# Design review: a minibinder against RuvC

The target was the crossover junction endodeoxyribonuclease RuvC from Chelativorans sp.: MTGTIRIIGIDPGLRRTGWAVIETVGNSLRFIGAGTVRSNDKADLASRLCQLHDGLAEILHLHMPQEAAVEATFVNKDAVATLKLGQARGIAMLVPARAGLRVAEYAPNAVKKAVIGVGHGEKRQIHMMVKVLMPKALFDGDDAADAIAVAICHAHHRQSPAWRLALEAQP

The starting design was a 67-residue minibinder: DEYLVQLLFSMRELGASREQIVRLLMNNFGYDEATARRYVALADRIKDPKDREVYRSIARRVLALQQ

Folding the sequences together gives this model.
Amino acid sequence: MTGTIRIIGIDPGLRRTGWAVIETVGNSLRFIGAGTVRSNDKADLASRLCQLHDGLAEILHLHMPQEAAVEATFVNKDAVATLKLGQARGIAMLVPARAGLRVAEYAPNAVKKAVIGVGHGEKRQIHMMVKVLMPKALFDGDDAADAIAVAICHAHHRQSPAWRLALEAQP
Amino acid sequence: DEYLVQLLFSMRELGASREQIVRLLMNNFGYDEATARRYVALADRIKDPKDREVYRSIARRVLALQQ
Repeated sequence: MTGTIRIIGIDPGLRRTGWAVIETVGNSLRFIGAGTVRSNDKADLASRLCQLHDGLAEILHLHMPQEAAVEATFVNKDAVATLKLGQARGIAMLVPARAGLRVAEYAPNAVKKAVIGVGHGEKRQIHMMVKVLMPKALFDGDDAADAIAVAICHAHHRQSPAWRLALEAQP
Repeated sequence: DEYLVQLLFSMRELGASREQIVRLLMNNFGYDEATARRYVALADRIKDPKDREVYRSIARRVLALQQ
């Protein structure tokens, strides 16, 4: 019962990275904020990675989450798109890890199962359930809604024995 | 919104009242009462529902939250 746990969920993308911060108290969820961190697609890669880094770092500073969750989104038809996603996902994991947060990763089907009860479904079906779960969530676009879904997924999975054992192992 | 009407159909199939659905649409989706009642009417008229496994799963979870 004890403490409130604040979670940041991150949906990586080089041009746009979705973020959402929610709180858990037992089985209850509370919405804190959501949005998109953008990079300038006309800038060189190093600059774009810095932009994602700085934007996510600012969000961590503003909301002070305690745990982070990142979606392991996978693109396998286009090598360039796969590399860009990997680069963005690297930043999405690095920033919270450098801030001292434990970082969990979730496959897309795990996120879907946590939100809608089955591991498949269209994005619109998932976002519809997000609106039900988070009535106060004002999100303008798919990136924020996807990030909320990732945060919800972690809120459910963080109660697992594996997650609790990992927390106890930290110094 | 065709996705929303499918969800409402599944909620009705699982026993949700029309008034429960109107409240959900107003509170969670921001519709006014007239629009919400229009969606309920559309859901009651569905004859060939789609993606039933998915929408029934969502509807069960939505109804569980309302208890």

The site comprised a hydrophobic patch on the target (I116, M128, M129, V132, L133), a polar flank (E122, R124, Q125), and exposed backbone at A114 to I116, leading into a loop bearing V118 and H120. The binder met it mainly with helices 1, 2 and 4.

All structures and changes in binding described here were predicted, and none was measured. Each variant was made from, and compared with, the best design at that point, called the template.

## 1. I58H

I58H, in helix 4, was predicted to diminish binding sharply. I58 had nestled against target I116, Q125 and M129, and the variant could not be placed reliably. A polar ring probably suited this largely hydrophobic spot badly.

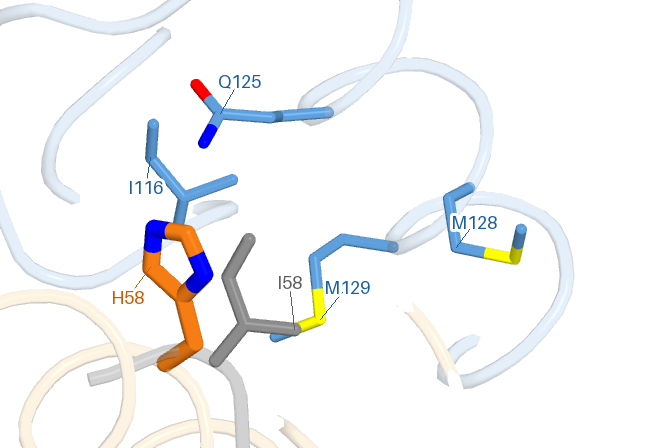
I58H beside target I116, Q125, M128 and M129, with the old side chain gray, the new one orange and target residues blue. Here and below, any dashes link polar atoms that lie close in one sampled model; the text counts only contacts that most of the models share.

## 2. L24I, E53S, S57M

Combining L24I in helix 2 with E53S and S57M in helix 4 gave a far poorer predicted binder. L24 had touched target V132, while E53 and S57 had hydrogen-bonded to target H120 and the I116 backbone, respectively. No dependable binding mode emerged, so the responsible change remained unclear.

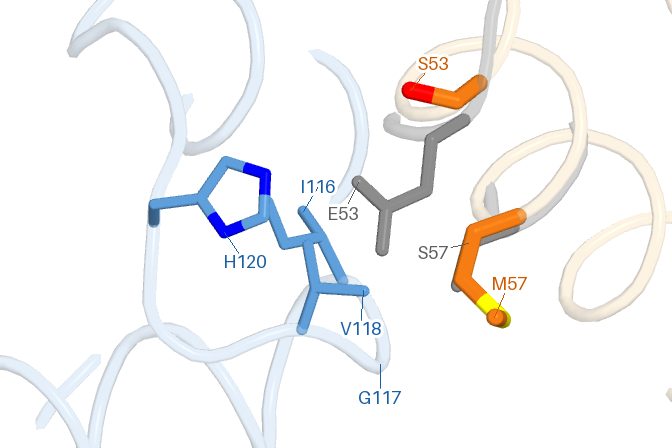
S57M and E53S with target I116, G117, V118 and H120.

## 3. D51L

The loop change D51L was expected to reduce affinity greatly. D51 had hydrogen-bonded to target Q125 while lying near the like-charged E122. Leucine removed that repulsion, yet the model found no convincing complex, perhaps because a hydrophobic side chain fitted this polar flank poorly.

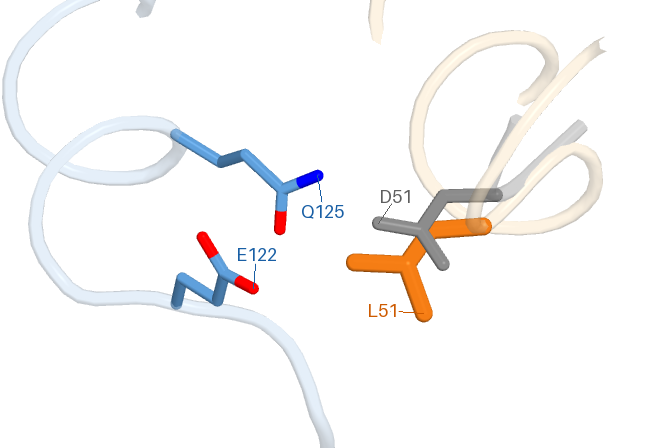
D51L with target E122 and Q125.

## 4. Y3N, V54Y, I58Y, L65M

Together, Y3N, V54Y, I58Y and L65M were predicted to diminish binding severely. Y3 in helix 1 had covered the target's polar flank, and in helix 4, V54 and I58 had met target Q125 and L65 had met L133. The new tyrosines may have crowded the interface, but the placement was too uncertain to tell.

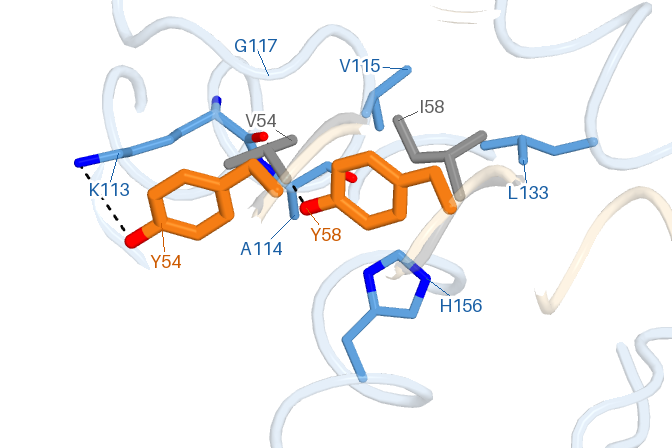
I58Y and V54Y, old binder overlaid on new, with target K113, A114, V115, G117, L133 and H156.

## 5. Y3W, L7M, V54N, L65W

A much poorer predicted binder came from Y3W, L7M, V54N and L65W. The old residues had spanned the site, from Y3 at target E122 through L7 at M128 to L65 at L133. Bulky tryptophans at both ends may have prevented seating, although there was no trustworthy structure to check.

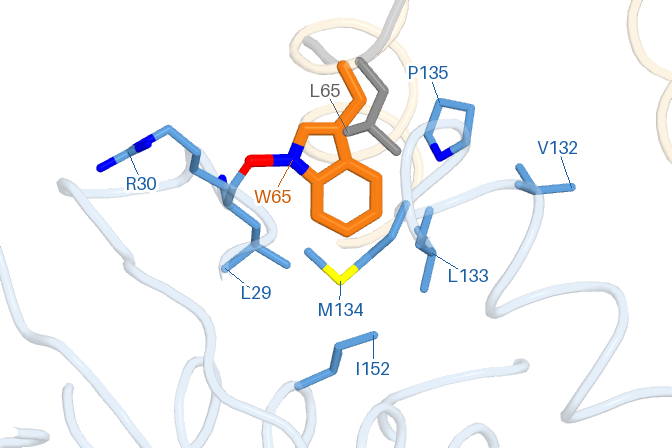
L65W, old binder overlaid on new, with target residues including V132, L133, M134 and P135.

## 6. E53T

E53T left predicted binding about the same. Glutamate had rested on target V118 and hydrogen-bonded to H120, whereas the shorter threonine only grazed V118. These contacts with the target loop therefore seemed dispensable. The template was kept.

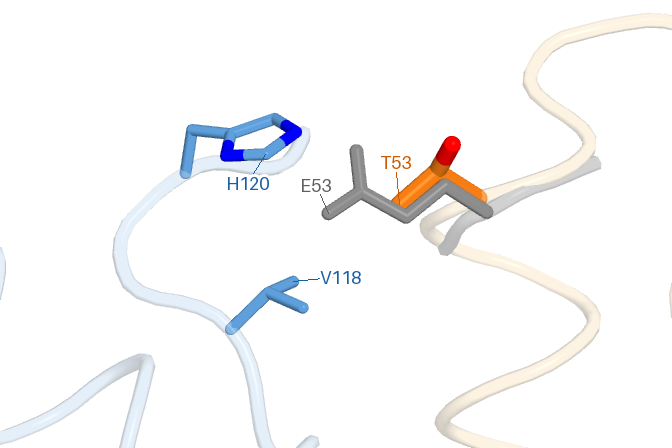
E53T with target V118 and H120.

## 7. S57E

S57E was expected to reduce affinity. Serine's hydrogen bond to the target I116 backbone gave way to packing against G117 and V118, and binder Y3 lost its bond to target E122. A small hydroxyl, able to donate a hydrogen bond, probably suited that backbone better than a long carboxylate.

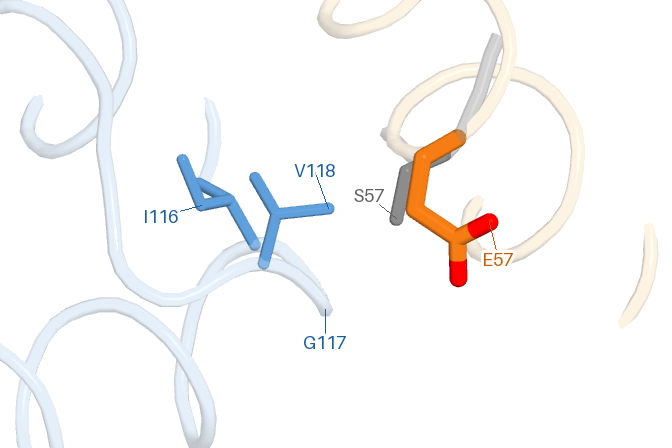
S57E with target I116, G117 and V118.

## 8. L24F, V54K, I58V, R61E

The variant carrying L24F, V54K, I58V and R61E was a far poorer predicted binder. R61 had hydrogen-bonded to the backbone of target A114 and V115, a donor role glutamate cannot fill, and valine offered less bulk at position 58. Either could have mattered, but the new complex was too doubtful to interpret.

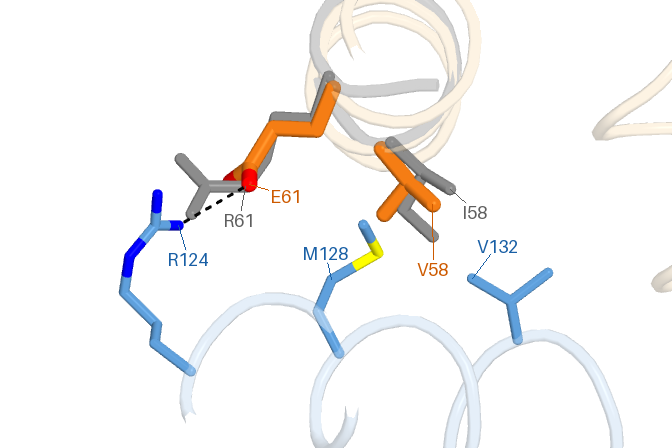
R61E and I58V, old binder overlaid on new, with target R124, M128 and V132.

## 9. I58M

I58M was predicted to boost binding, and this variant became the template. Methionine touched the same target residues as isoleucine (I116, Q125 and M129), so the contacts alone did not explain the gain. Its flexible, unbranched chain may have fitted the patch more closely. Elsewhere, binder Y3 gained contact with target M128 as Y55 lost it.

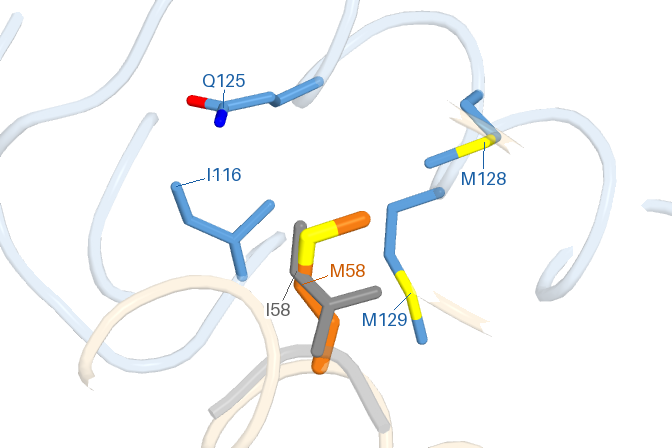
I58M with target I116, Q125, M128 and M129.

## 10. Y3D, D51H, E53L

Y3D, D51H and E53L were together expected to reduce affinity steeply. D3 formed a salt bridge with target R124, but the old residues' hydrogen bonds to target E122, Q125 and H120 all disappeared, and L53 made no lasting contact. The cost could not be assigned to one change.

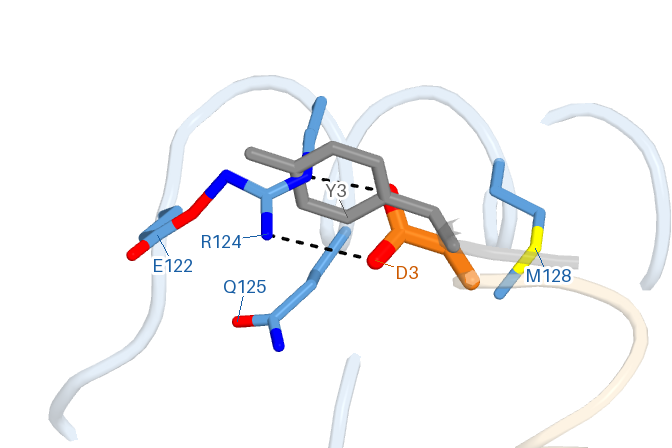
Y3D with target E122, R124, Q125 and M128.

## 11. N28W, E53L, S57N, V62F

Predicted binding was greatly diminished by N28W, E53L, S57N and V62F. Binder positions 28 and 57 lost their hydrogen bonds to the target backbone at V132 and I116, and position 53 lost its bond to H120. F62 kept target V132 but left M129. All the new side chains still touched the target, which suggested that contact alone was insufficient.

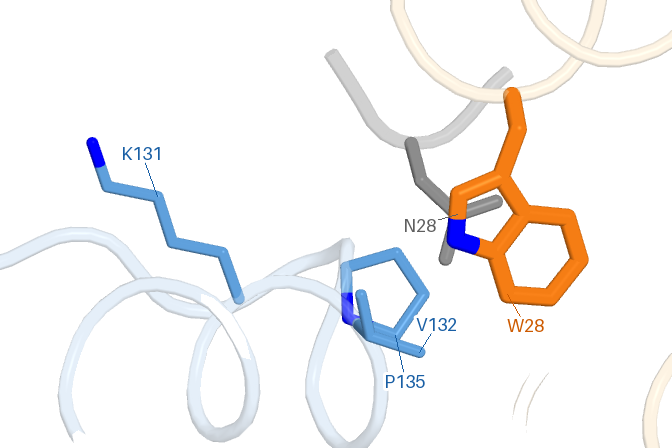
N28W with target K131, V132 and P135.

## 12. Y3D, D51N, Y55N, V62A

With Y3D, D51N, Y55N and V62A, expected affinity hardly moved, and the template stood. D3 again paired with target R124. N51 and N55 gave up hydrogen bonds to target Q125, and A62 largely withdrew from M129 and V132. New bonds from binder N28 and M58 to the target backbone may have compensated. Y3D alone thus seemed unlikely to explain variant 10.

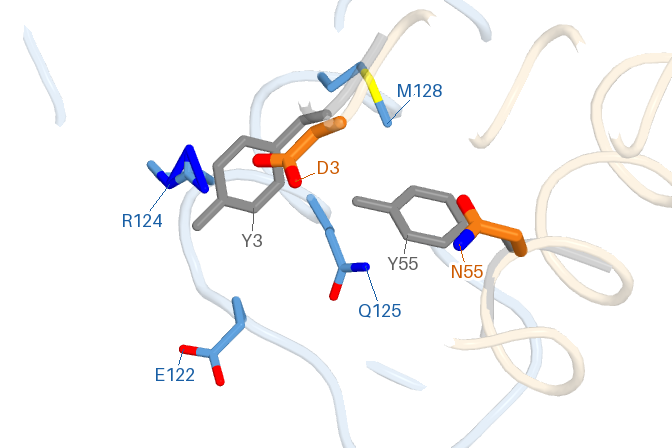
Y3D and Y55N with target E122, R124, Q125 and M128.

## 13. L7F, F9H, S10A, V62A

L7F, F9H, S10A and V62A were expected to enhance affinity, and all entered the template. L7 had touched only target M128, while F7 also reached V132. Positions 9 and 10 stayed off the interface, A62 only brushed it, and binder N28 added a bond to the target K131 backbone. Wider hydrophobic coverage by the aromatic ring was a plausible cause, though no variant isolated it.

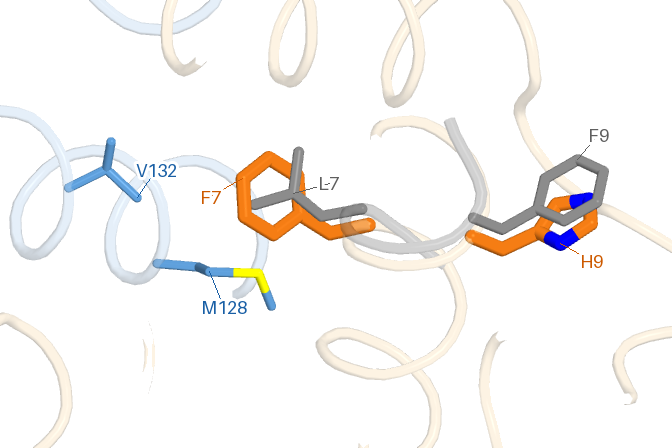
L7F and F9H with target M128 and V132.

## 14. L4M, N28W, Y55Q

L4M, N28W and Y55Q gave neither a better nor a poorer predicted binder and were not retained. M4 kept leucine's contact with target M128, and Q55 lost the hydrogen bond to Q125. W28 lay against target V132 and P135, packing that may have offset its lost backbone bonds.

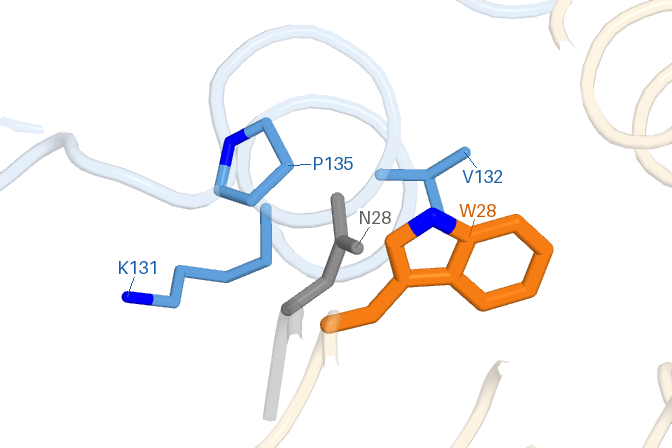
N28W with target K131, V132 and P135.

## 15. I21R, Y31K, Y55N

I21R, Y31K and Y55N were predicted to boost binding slightly and were carried forward. Position 21 in helix 2 and position 31 in a loop had no persistent target contact before or after. N55 only skimmed target Q125, to which tyrosine had hydrogen-bonded. The contacts did not account for the small gain.

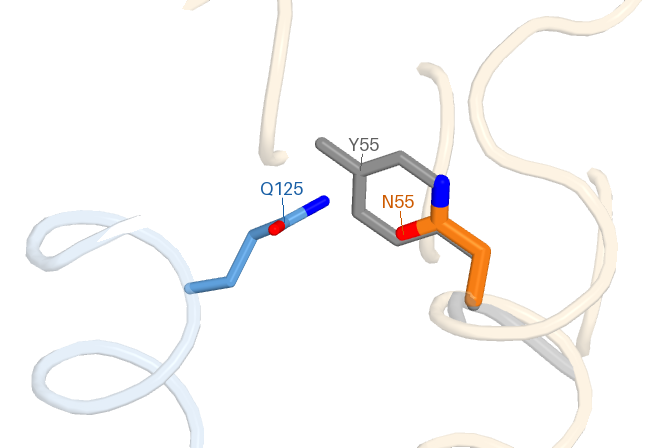
Y55N with target Q125.

## 16. A41Y, M58V, R61E

A41Y, M58V and R61E produced a much poorer predicted binder. A41 in helix 3 had been off the interface, but M58 had packed among target I116, Q125, M128 and M129, and R61 had held the A114 and V115 backbone. As in variant 8, V58 and E61 came without a credible complex, implicating one or both.

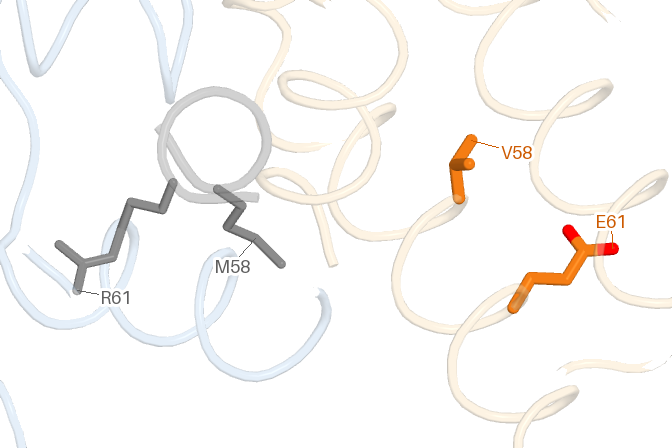
R61E and M58V, with the old binder overlaid on the new.

## 17. L42E

L42E, in helix 3, had no clear effect on expected affinity and was not adopted. Neither side chain held contact with the target, which probably explained why the charge was tolerated. Elsewhere, binder R61 gained target M129 and H156, while L4 lost M128.

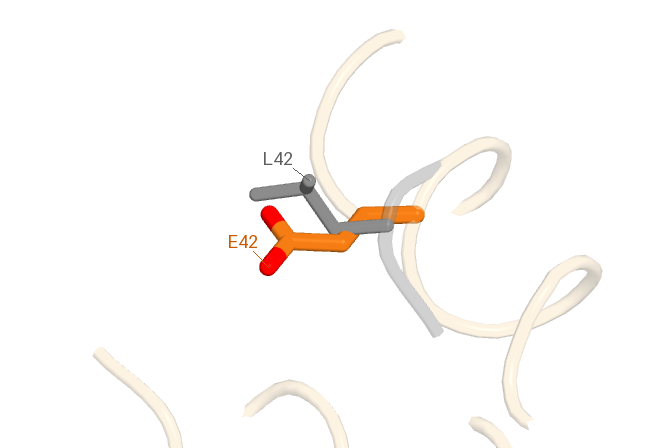
Close-up of the binder change L42E.

## 18. Y3H

Predicted binding was essentially unchanged by Y3H, so the template remained. Histidine preserved the hydrogen bond to target E122 and the packing against R124 and Q125, and also touched M128. One polar ring apparently stood in for another.

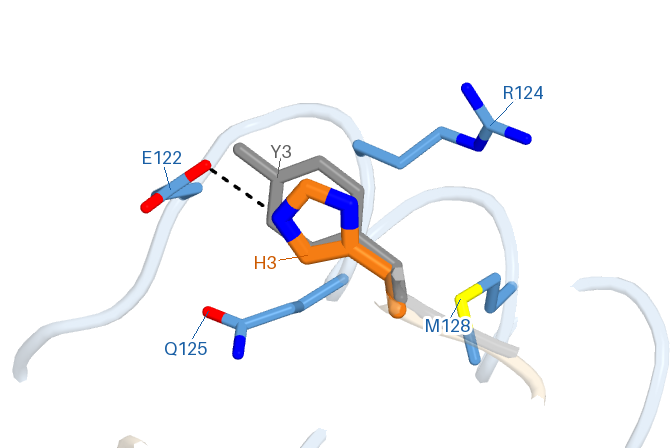
Y3H with target E122, R124, Q125 and M128.

## The final design and what the target wants

The best design was variant 15: DEYLVQFLHAMRELGASREQRVRLLMNNFGKDEATARRYVALADRIKDPKDREVNRSMARRALALQQ

It carried L7F, F9H, S10A, I21R, Y31K, Y55N, I58M and V62A. It was a far better predicted binder than the start, with a confidently modelled interface.

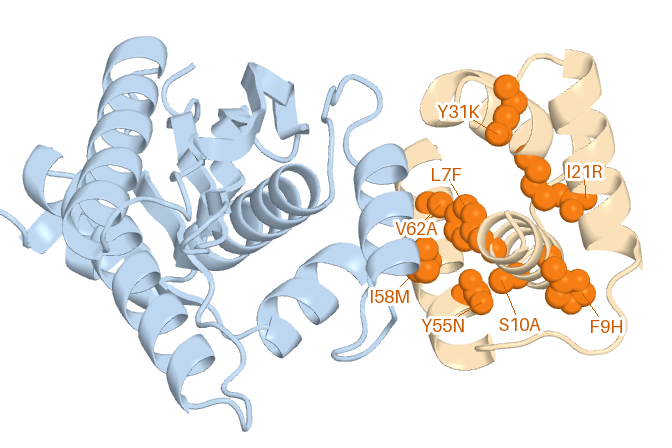
The final complex, with the target pale blue, the binder pale orange and side chains that differ from the start as orange spheres.

The predictions favored hydrophobic coverage of the target's central patch. The clearest preference was for a flexible methionine at binder position 58, among target I116, Q125, M128 and M129. Binder F7 and F29 supplied aromatic rings over target M128 and V132, flanked by L4 and L65, although F7 was tested only alongside other changes.

Around that patch, the favored designs kept hydrogen-bond donors facing the target backbone: binder N28 at K131 and V132, a small S57 at I116, and R61 at A114 and V115. The edges were more permissive. Position 3 accepted histidine and position 53 threonine, while W28, N55 and A62 were tolerated in combinations.

The predictions argued against histidine at 58, leucine at 51 and glutamate at 57, each tested alone, and against variants pairing valine at 58 with glutamate at 61.